An aspartate on a strand of the target, a DUF1795 domain-containing protein from Enterobacterales, is met by all three heavy-chain loops of the starting antibody Fv. The surface around it is largely acidic. All structures and outcomes here come from computation, and none has been measured in an experiment.

Target: MSDVKYTLSEGTLTLPEAVQDRSMTILSLPKAGASLVLTRAWDVKPGDEEAYLKSQVAKIKRDMKKFTGGEAQDTQVGGRPAQEVALRFENHGVTVHEQLATTMLDDHLLVMAMSRTAPFDEDALALWESIKAGLEFTPGEGA

Starting design: VH: QVQLQESGPGLVKPSQTLSLTCSFSGFSVSSPSFSAGWIRQPSGKGLEWLAYILSSGSLFYNPSLKSRLTISKDTSKNQVSLKITSVTAADTAVYFCARVKRGTIDYWGQGTLVTVSS VL: DIQMTQSTSSLSASVGDRVTITCRASQRIDSSLAWYQQKPGKAVKLLIYYADKLQSGVPSRFSGSGSGTDYTLTISSLQQEDFATYFCQQDYTYPITFGQGTKLEIK

Structure prediction before any mutation:
């Protein structure tokens, strides 16, 4: 019986068992005026991605002011078919523009959100596409 | 009711460009929820994916043909087109257009036969 | 690229039989698999998506199962109209790839 290693930006933990990474990754992109948030939903089954995305959008619409949201549209994340939606809302008096994308992985749904206080101009949209396309998934191993 | 209809030349000479058009009815090609694509099938053989054009604007091509393929969308005509340059006899096949959602094809056209022959 | 393999190219069966068609992916595809039915003279039809979800309008005698690399399409009681060629397709990652097809014929 061997220990499991878990890597984070500061180093590596040794743990007595396999873990589900339920962390939230929050990155600041100050030159782009943006934040990038990655979250992980372990209770979403394959095929339920669209319903999950709709439920997340519904929560934002319910909780935020001046909400505007587009329809979900097809995109890609790391070469995998995915869906995204563009949102606009007001949070504590600040207008937020957000791109929200989901992609199903082996055992959890990856959710990516890029948020700005400025609208997504051509450069910001190109950055968002580059971030989505540039994700390199860890190869799955056959059991 | 969604329907897809392929239109093509029937016969193309080697080295020429093959142009195909898919007309959609009951569905707008500008809808943000769905994408479009092309699949082909040589006689008596399996299906080969050619290209998708996603509703986000992203384009994906079969890497074995990528330099030869161009997929495009004409929202005013409600059409999606495929061009294949420098065709050979290996490009002889039935060509299908497709409506796509997250990589799955939920509607196919009837197919159009294209023969590449001298 | 993910290679999809349908090891059986042809099956013979009778009306009323339970039929199973298999599909193997060259790597794990996390249930990102669809099944299609192709008949001569008709448009190809989607049967199953996400490995086990039945497309609207498809009879309940069709079902899908599997995980990881191994997937199956089952017809619980074969009908006359079910004689066709069946293809699997992965939509896990680009490029999109299909199995070679399994032709289901009258015994």

Numbering runs sequentially along each chain, with no antibody scheme. The aspartate is target Asp74, which hydrogen-bonds with heavy-chain Ser35, Ser55, Ser56 and Arg102, mostly through backbone atoms. Heavy-chain Lys101 and Arg102 form salt bridges in the patch at target Glu49 and Glu50. The light chain covers target Pro46 to Asp48, Gly79 to Pro81, and Asp106. Each trial is compared with the working design, the best variant so far.

Trial 1 concerns heavy-chain serine 56 to aspartate and light-chain threonine 93 to valine: this variant is predicted to bind far more loosely. Ser56 hydrogen-bonds to the backbone of target Asp74, and Thr93 to that of target Gly79. The variant has no reliable placement, so its contacts are unknown. A carboxylate near target Asp74 and Glu84 may be repelled, but the swaps are not separated. Neither is kept.

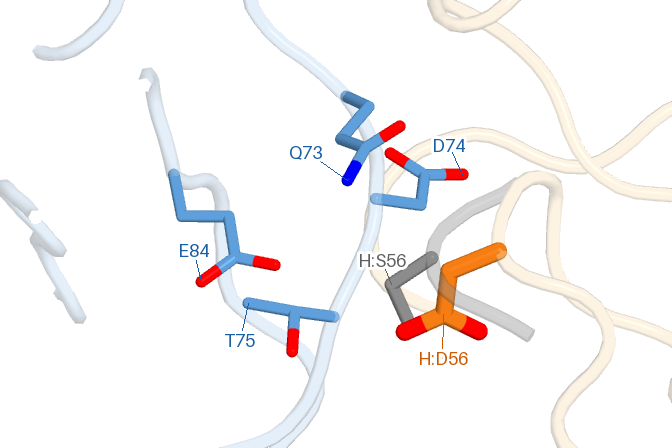
Heavy-chain serine 56 to aspartate, with the old side chain gray, the new one orange, and target Gln73, Asp74, Thr75 and Glu84 blue. Here and below, any dashes link polar atoms that lie close in one sampled model; the text follows the consensus of the predictions, so the two can differ.

In trial 2, swapping heavy-chain lysine 101 to serine and glycine 103 to arginine makes predicted binding much weaker. Serine cannot replace the salt bridge from Lys101 to target Glu50. Gly103 only grazes target Pro81, and arginine may not fit in its place. No dependable complex emerges to test either idea, and both swaps are dropped.

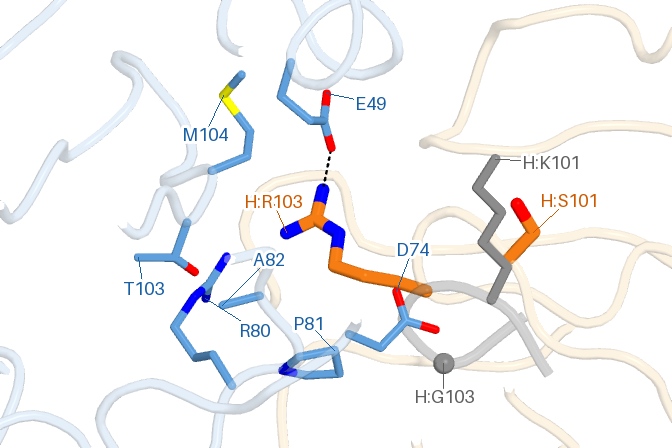
Heavy-chain lysine 101 to serine and glycine 103 to arginine, with target residues including Glu49, Asp74 and Pro81.

Trial 3 pairs heavy-chain serine 55 to glycine with serine 56 to asparagine, and in a word the prediction is neutral. Both serines' hydrogen bonds to the backbone of target Asp74 disappear. Gly55 just brushes target Gln73, while Asn56 rests against it and hydrogen-bonds to target Glu84 and Glu129. Gains and losses plausibly cancel, and the working design stands.

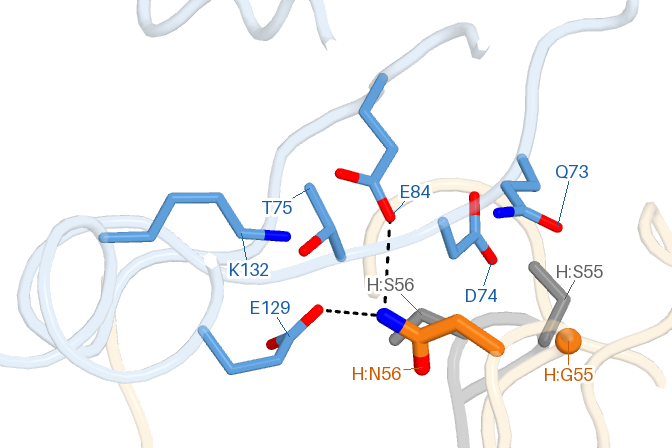
Heavy-chain serine 55 to glycine and serine 56 to asparagine, near target Gln73, Asp74, Glu84 and Glu129.

If heavy-chain serine 33 to arginine and arginine 102 to glutamate are applied, as in trial 4, binding is expected to fall sharply. Ser33 hydrogen-bonds to target Glu71, and Arg102 forms salt bridges with target Glu49 and Glu50. Reversing the charge beside two glutamates is the likelier problem, though the variant cannot be placed with confidence. Both swaps are set aside.

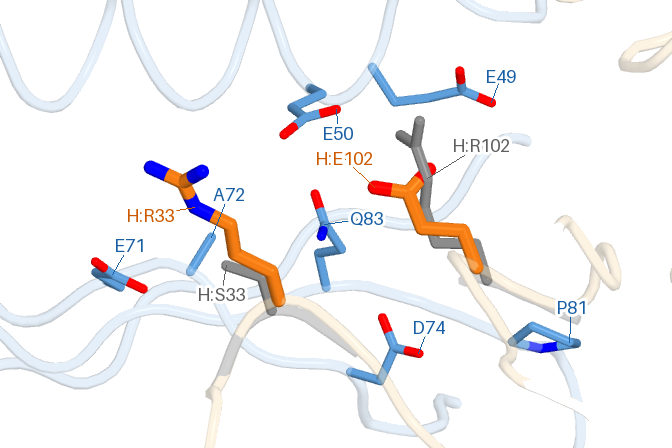
Heavy-chain serine 33 to arginine and arginine 102 to glutamate, laid onto the earlier pose beside target Glu49, Glu50 and Glu71.

As for trial 5, light-chain tyrosine 50 to phenylalanine with tyrosine 94 to leucine, the modelled hold on the target is far looser. Tyr50 lies against target Pro46 and Gly47. Tyr94 covers target Gly79 and Pro81, and its ring may steady its backbone hydrogen bond to Gly79. Without a trustworthy structure, the loss cannot be assigned to either swap, and neither stays.

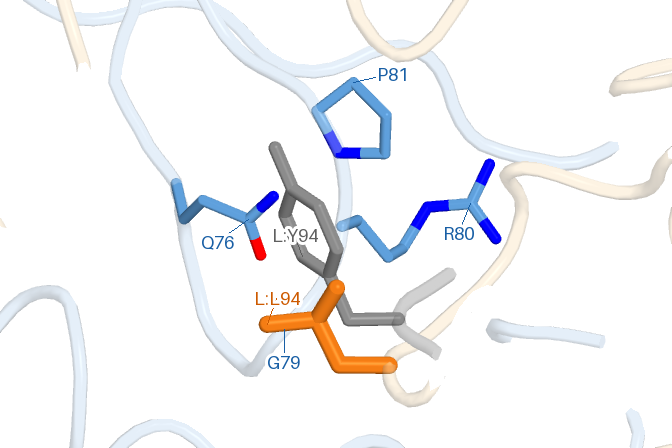
Light-chain tyrosine 94 to leucine, with target Gln76, Gly79, Arg80 and Pro81.

In trial 6, changing light-chain tyrosine 92 to glutamate and threonine 93 to glutamate makes computed binding much weaker. Tyr92 leans on target Arg80 and hydrogen-bonds to it and to target Asp106, while Thr93 bonds to target Gly79. The new contacts are unresolved, but two added negative charges probably suit this acidic surface poorly, despite the nearby arginine. The pair is discarded.

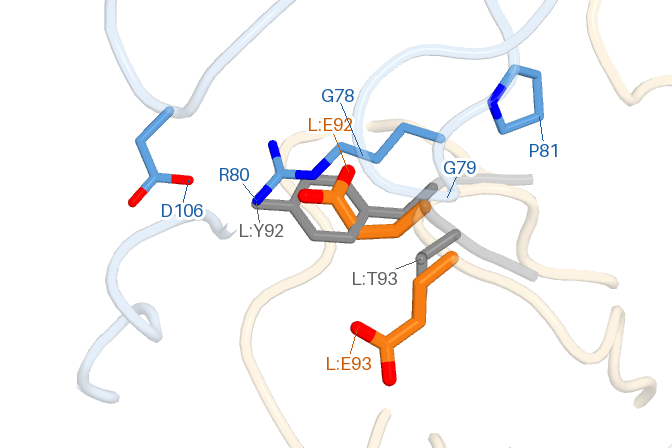
Light-chain tyrosine 92 to glutamate and threonine 93 to glutamate, overlaid on the earlier pose near target Gly79, Arg80 and Asp106.

Trial 7 combines heavy-chain serine 35 to asparagine with light-chain tyrosine 92 to aspartate, and the prediction, in short, is far worse. Asparagine may be too large to copy the hydrogen bond from Ser35 to target Asp74, and aspartate has no ring to lay against target Arg80. No credible binding arrangement is found, and nothing is carried forward.

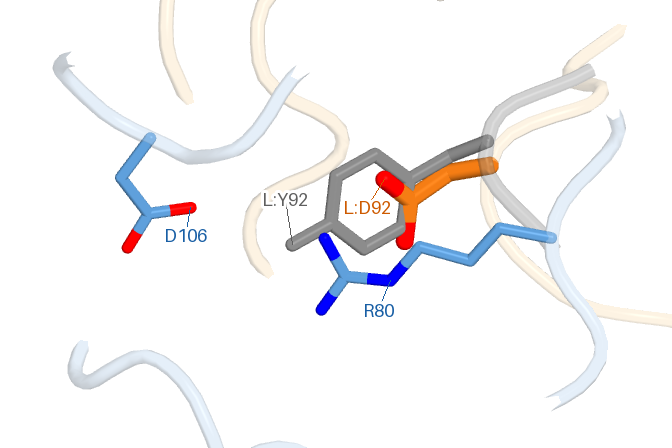
Light-chain tyrosine 92 to aspartate, superimposed on the earlier pose with target Arg80 and Asp106.

With heavy-chain glycine 103 to isoleucine and light-chain tyrosine 94 to arginine applied in trial 8, predicted binding drops steeply. Both original residues meet target Pro81, the glycine only faintly. A branched side chain could crowd the heavy-chain loop, and arginine may cover proline less well than an aromatic ring does. The variant's position is uncertain, and both swaps are left out.

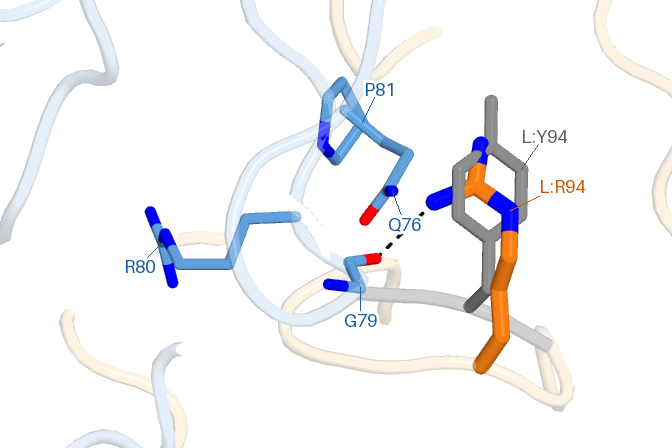
Light-chain tyrosine 94 to arginine, beside target Gln76, Gly79, Arg80 and Pro81.

Regarding trial 9, light-chain arginine 28 to asparagine, the binder is predicted to hold far more loosely. Arg28 only skims target Asp106, Glu141 and Gly142, and the variant has no settled placement, so the contacts do not explain a loss this large. Longer-range attraction to the acidic surface is one possibility. Arginine stays.

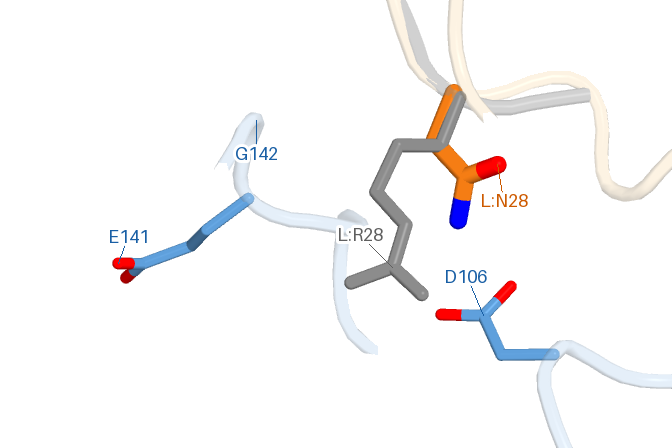
Light-chain arginine 28 to asparagine, laid onto the earlier pose near target Asp106, Glu141 and Gly142.

In trial 10, light-chain tyrosine 92 to valine makes modelled binding much weaker. Valine has neither the hydroxyl for hydrogen bonds to target Arg80 and Asp106 nor the broad face that meets the arginine, and no reliable complex results. This lone swap adds no charge, suggesting that losing the tyrosine could itself account for trials 6 and 7. Tyr92 is retained.

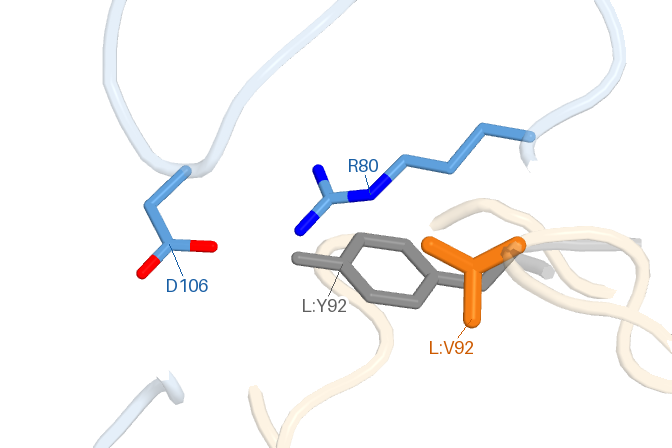
Light-chain tyrosine 92 to valine, overlaid on the earlier pose with target Arg80 and Asp106.

Trial 11 joins heavy-chain serine 56 to asparagine with light-chain lysine 53 to arginine, and the one-word prediction is better. Where Ser56 meets target Asp74 and Thr75, Asn56 lies along target Gln73 to Thr75 and hydrogen-bonds to Thr75, Glu84 and Glu129. Arg53 keeps lysine's contact with target Gly47 and salt bridge to Asp48, and adds a hydrogen bond to the backbone of target Pro46. Either swap may contribute, and both enter the working design.

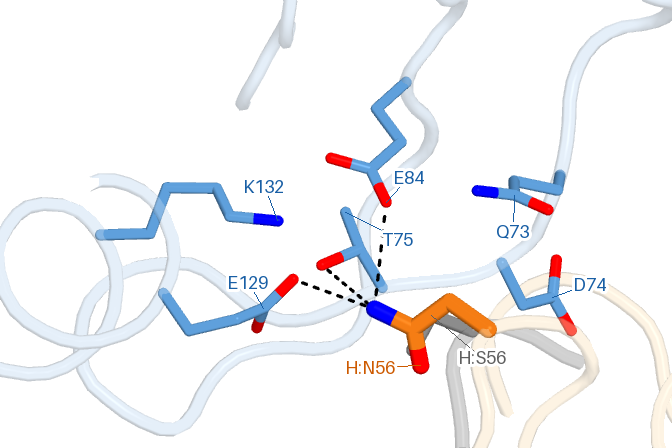
Heavy-chain serine 56 to asparagine, among target Gln73, Asp74, Thr75, Glu84 and Glu129.

If light-chain threonine 93 to isoleucine is applied, as in trial 12, binding is expected to go up. The hydrogen bond to the backbone of target Gly79 gives way to packing against target Gly79 and Arg80. Light-chain Arg28 loses a salt bridge to target Asp106 present in the working design. The added nonpolar contact seems to outweigh both losses, and Ile93 is kept.

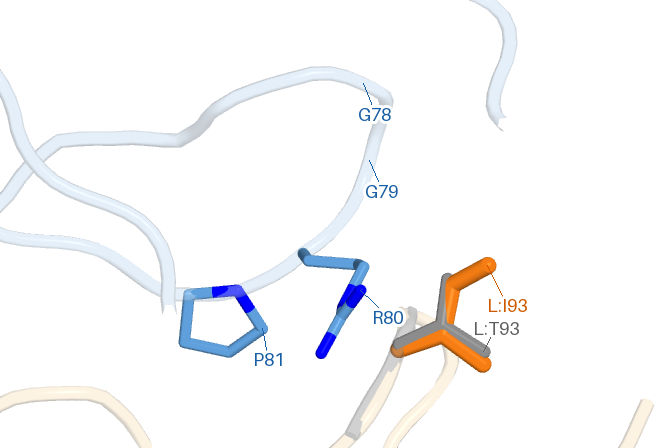
Light-chain threonine 93 to isoleucine, beside target Gly78, Gly79, Arg80 and Pro81.

Trial 13 concerns heavy-chain serine 35 to methionine: predicted binding is far looser. The swap removes the hydroxyl that bonds to target Asp74, and the variant cannot be confidently positioned. Together with trial 7, this suggests room for only a small polar side chain. Ser35 remains.

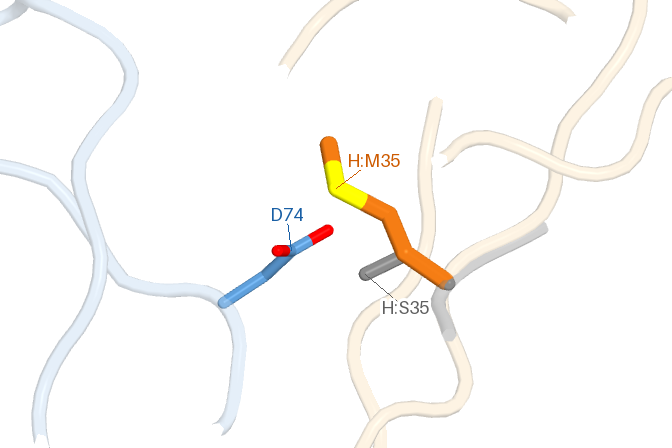
Heavy-chain serine 35 to methionine, superimposed on the earlier pose with target Asp74.

In trial 14, heavy-chain phenylalanine 60 to valine with light-chain aspartate 91 to alanine makes computed binding stronger. Val60 gives up most of phenylalanine's contact with target Gln76, and Ala91, like the aspartate, hardly reaches target Pro81. Elsewhere, heavy-chain Pro32 gains contact with target Gln73, light-chain Asp30 regains a hydrogen bond to the backbone of target Asp106, and heavy-chain Arg102 loses contact with target Ala82. The swapped residues' contacts do not explain the gain, though shedding a negative charge may help. Both swaps are adopted.

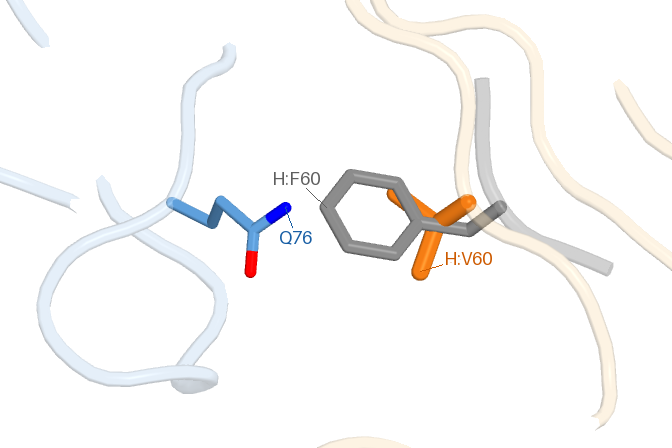
Heavy-chain phenylalanine 60 to valine, next to target Gln76.

Trial 15 returns heavy-chain asparagine 56 to serine, and in a word the prediction is worse. Serine still bonds to target Asp74 and Thr75, but loses the contact with Gln73 and the hydrogen bonds to Glu84 and Glu129. Other contacts shift both ways, including a new bond from heavy-chain Ser58 to target Thr75. This swap isolates position 56 and suggests that the amide's longer reach is useful. Asn56 stays.

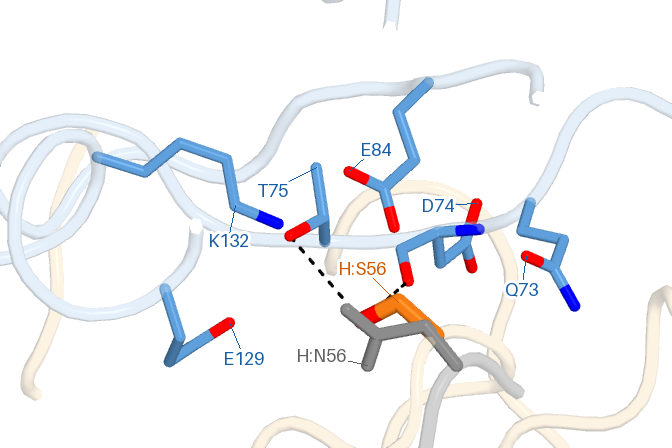
Heavy-chain asparagine 56 to serine, with target Gln73, Asp74, Thr75, Glu84 and Glu129.

The best design overall comes from trial 14 and is predicted to bind far better than the start. It carries heavy-chain Asn56 and Val60 with light-chain Arg53, Ala91 and Ile93.

Final design: VH: QVQLQESGPGLVKPSQTLSLTCSFSGFSVSSPSFSAGWIRQPSGKGLEWLAYILSNGSLVYNPSLKSRLTISKDTSKNQVSLKITSVTAADTAVYFCARVKRGTIDYWGQGTLVTVSS VL: DIQMTQSTSSLSASVGDRVTITCRASQRIDSSLAWYQQKPGKAVKLLIYYADRLQSGVPSRFSGSGSGTDYTLTISSLQQEDFATYFCQQAYIYPITFGQGTKLEIK

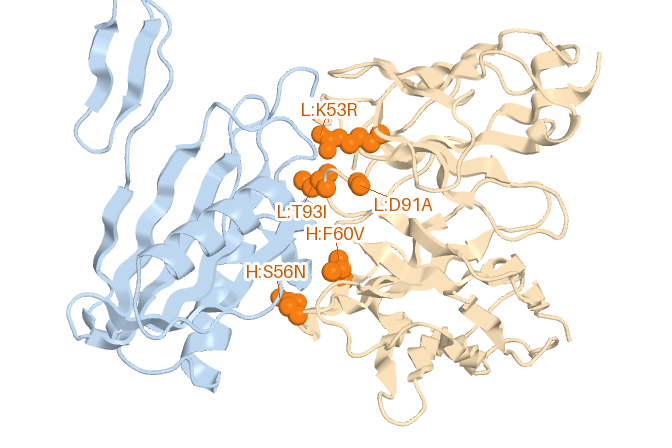
The whole final complex, with the target pale blue, the binder pale orange, and side chains that differ from the start as orange spheres.

The predictions favor compact, neutral hydrogen-bonding side chains around target Asp74: serine at heavy-chain 35, probably serine at 55, and asparagine at 56 to reach target Glu84 and Glu129. Along target Gly79 to Pro81, they favor light-chain Tyr92 and a nonpolar Ile93, with Tyr94 supported only by paired swaps. They also favor positive charge facing the acidic patches. That evidence is direct for light-chain Arg28, and rests on paired swaps for light-chain Arg53 and heavy-chain Lys101 and Arg102. Smaller nonpolar residues at heavy-chain 60 and light-chain 91 are favored together.

The predictions argue against bulk at heavy-chain 35 and possibly 103, and against removing the interface tyrosines or positive charges. New acidic side chains also look unfavorable: each came with a second swap, but every variant carrying one is predicted to bind far more weakly.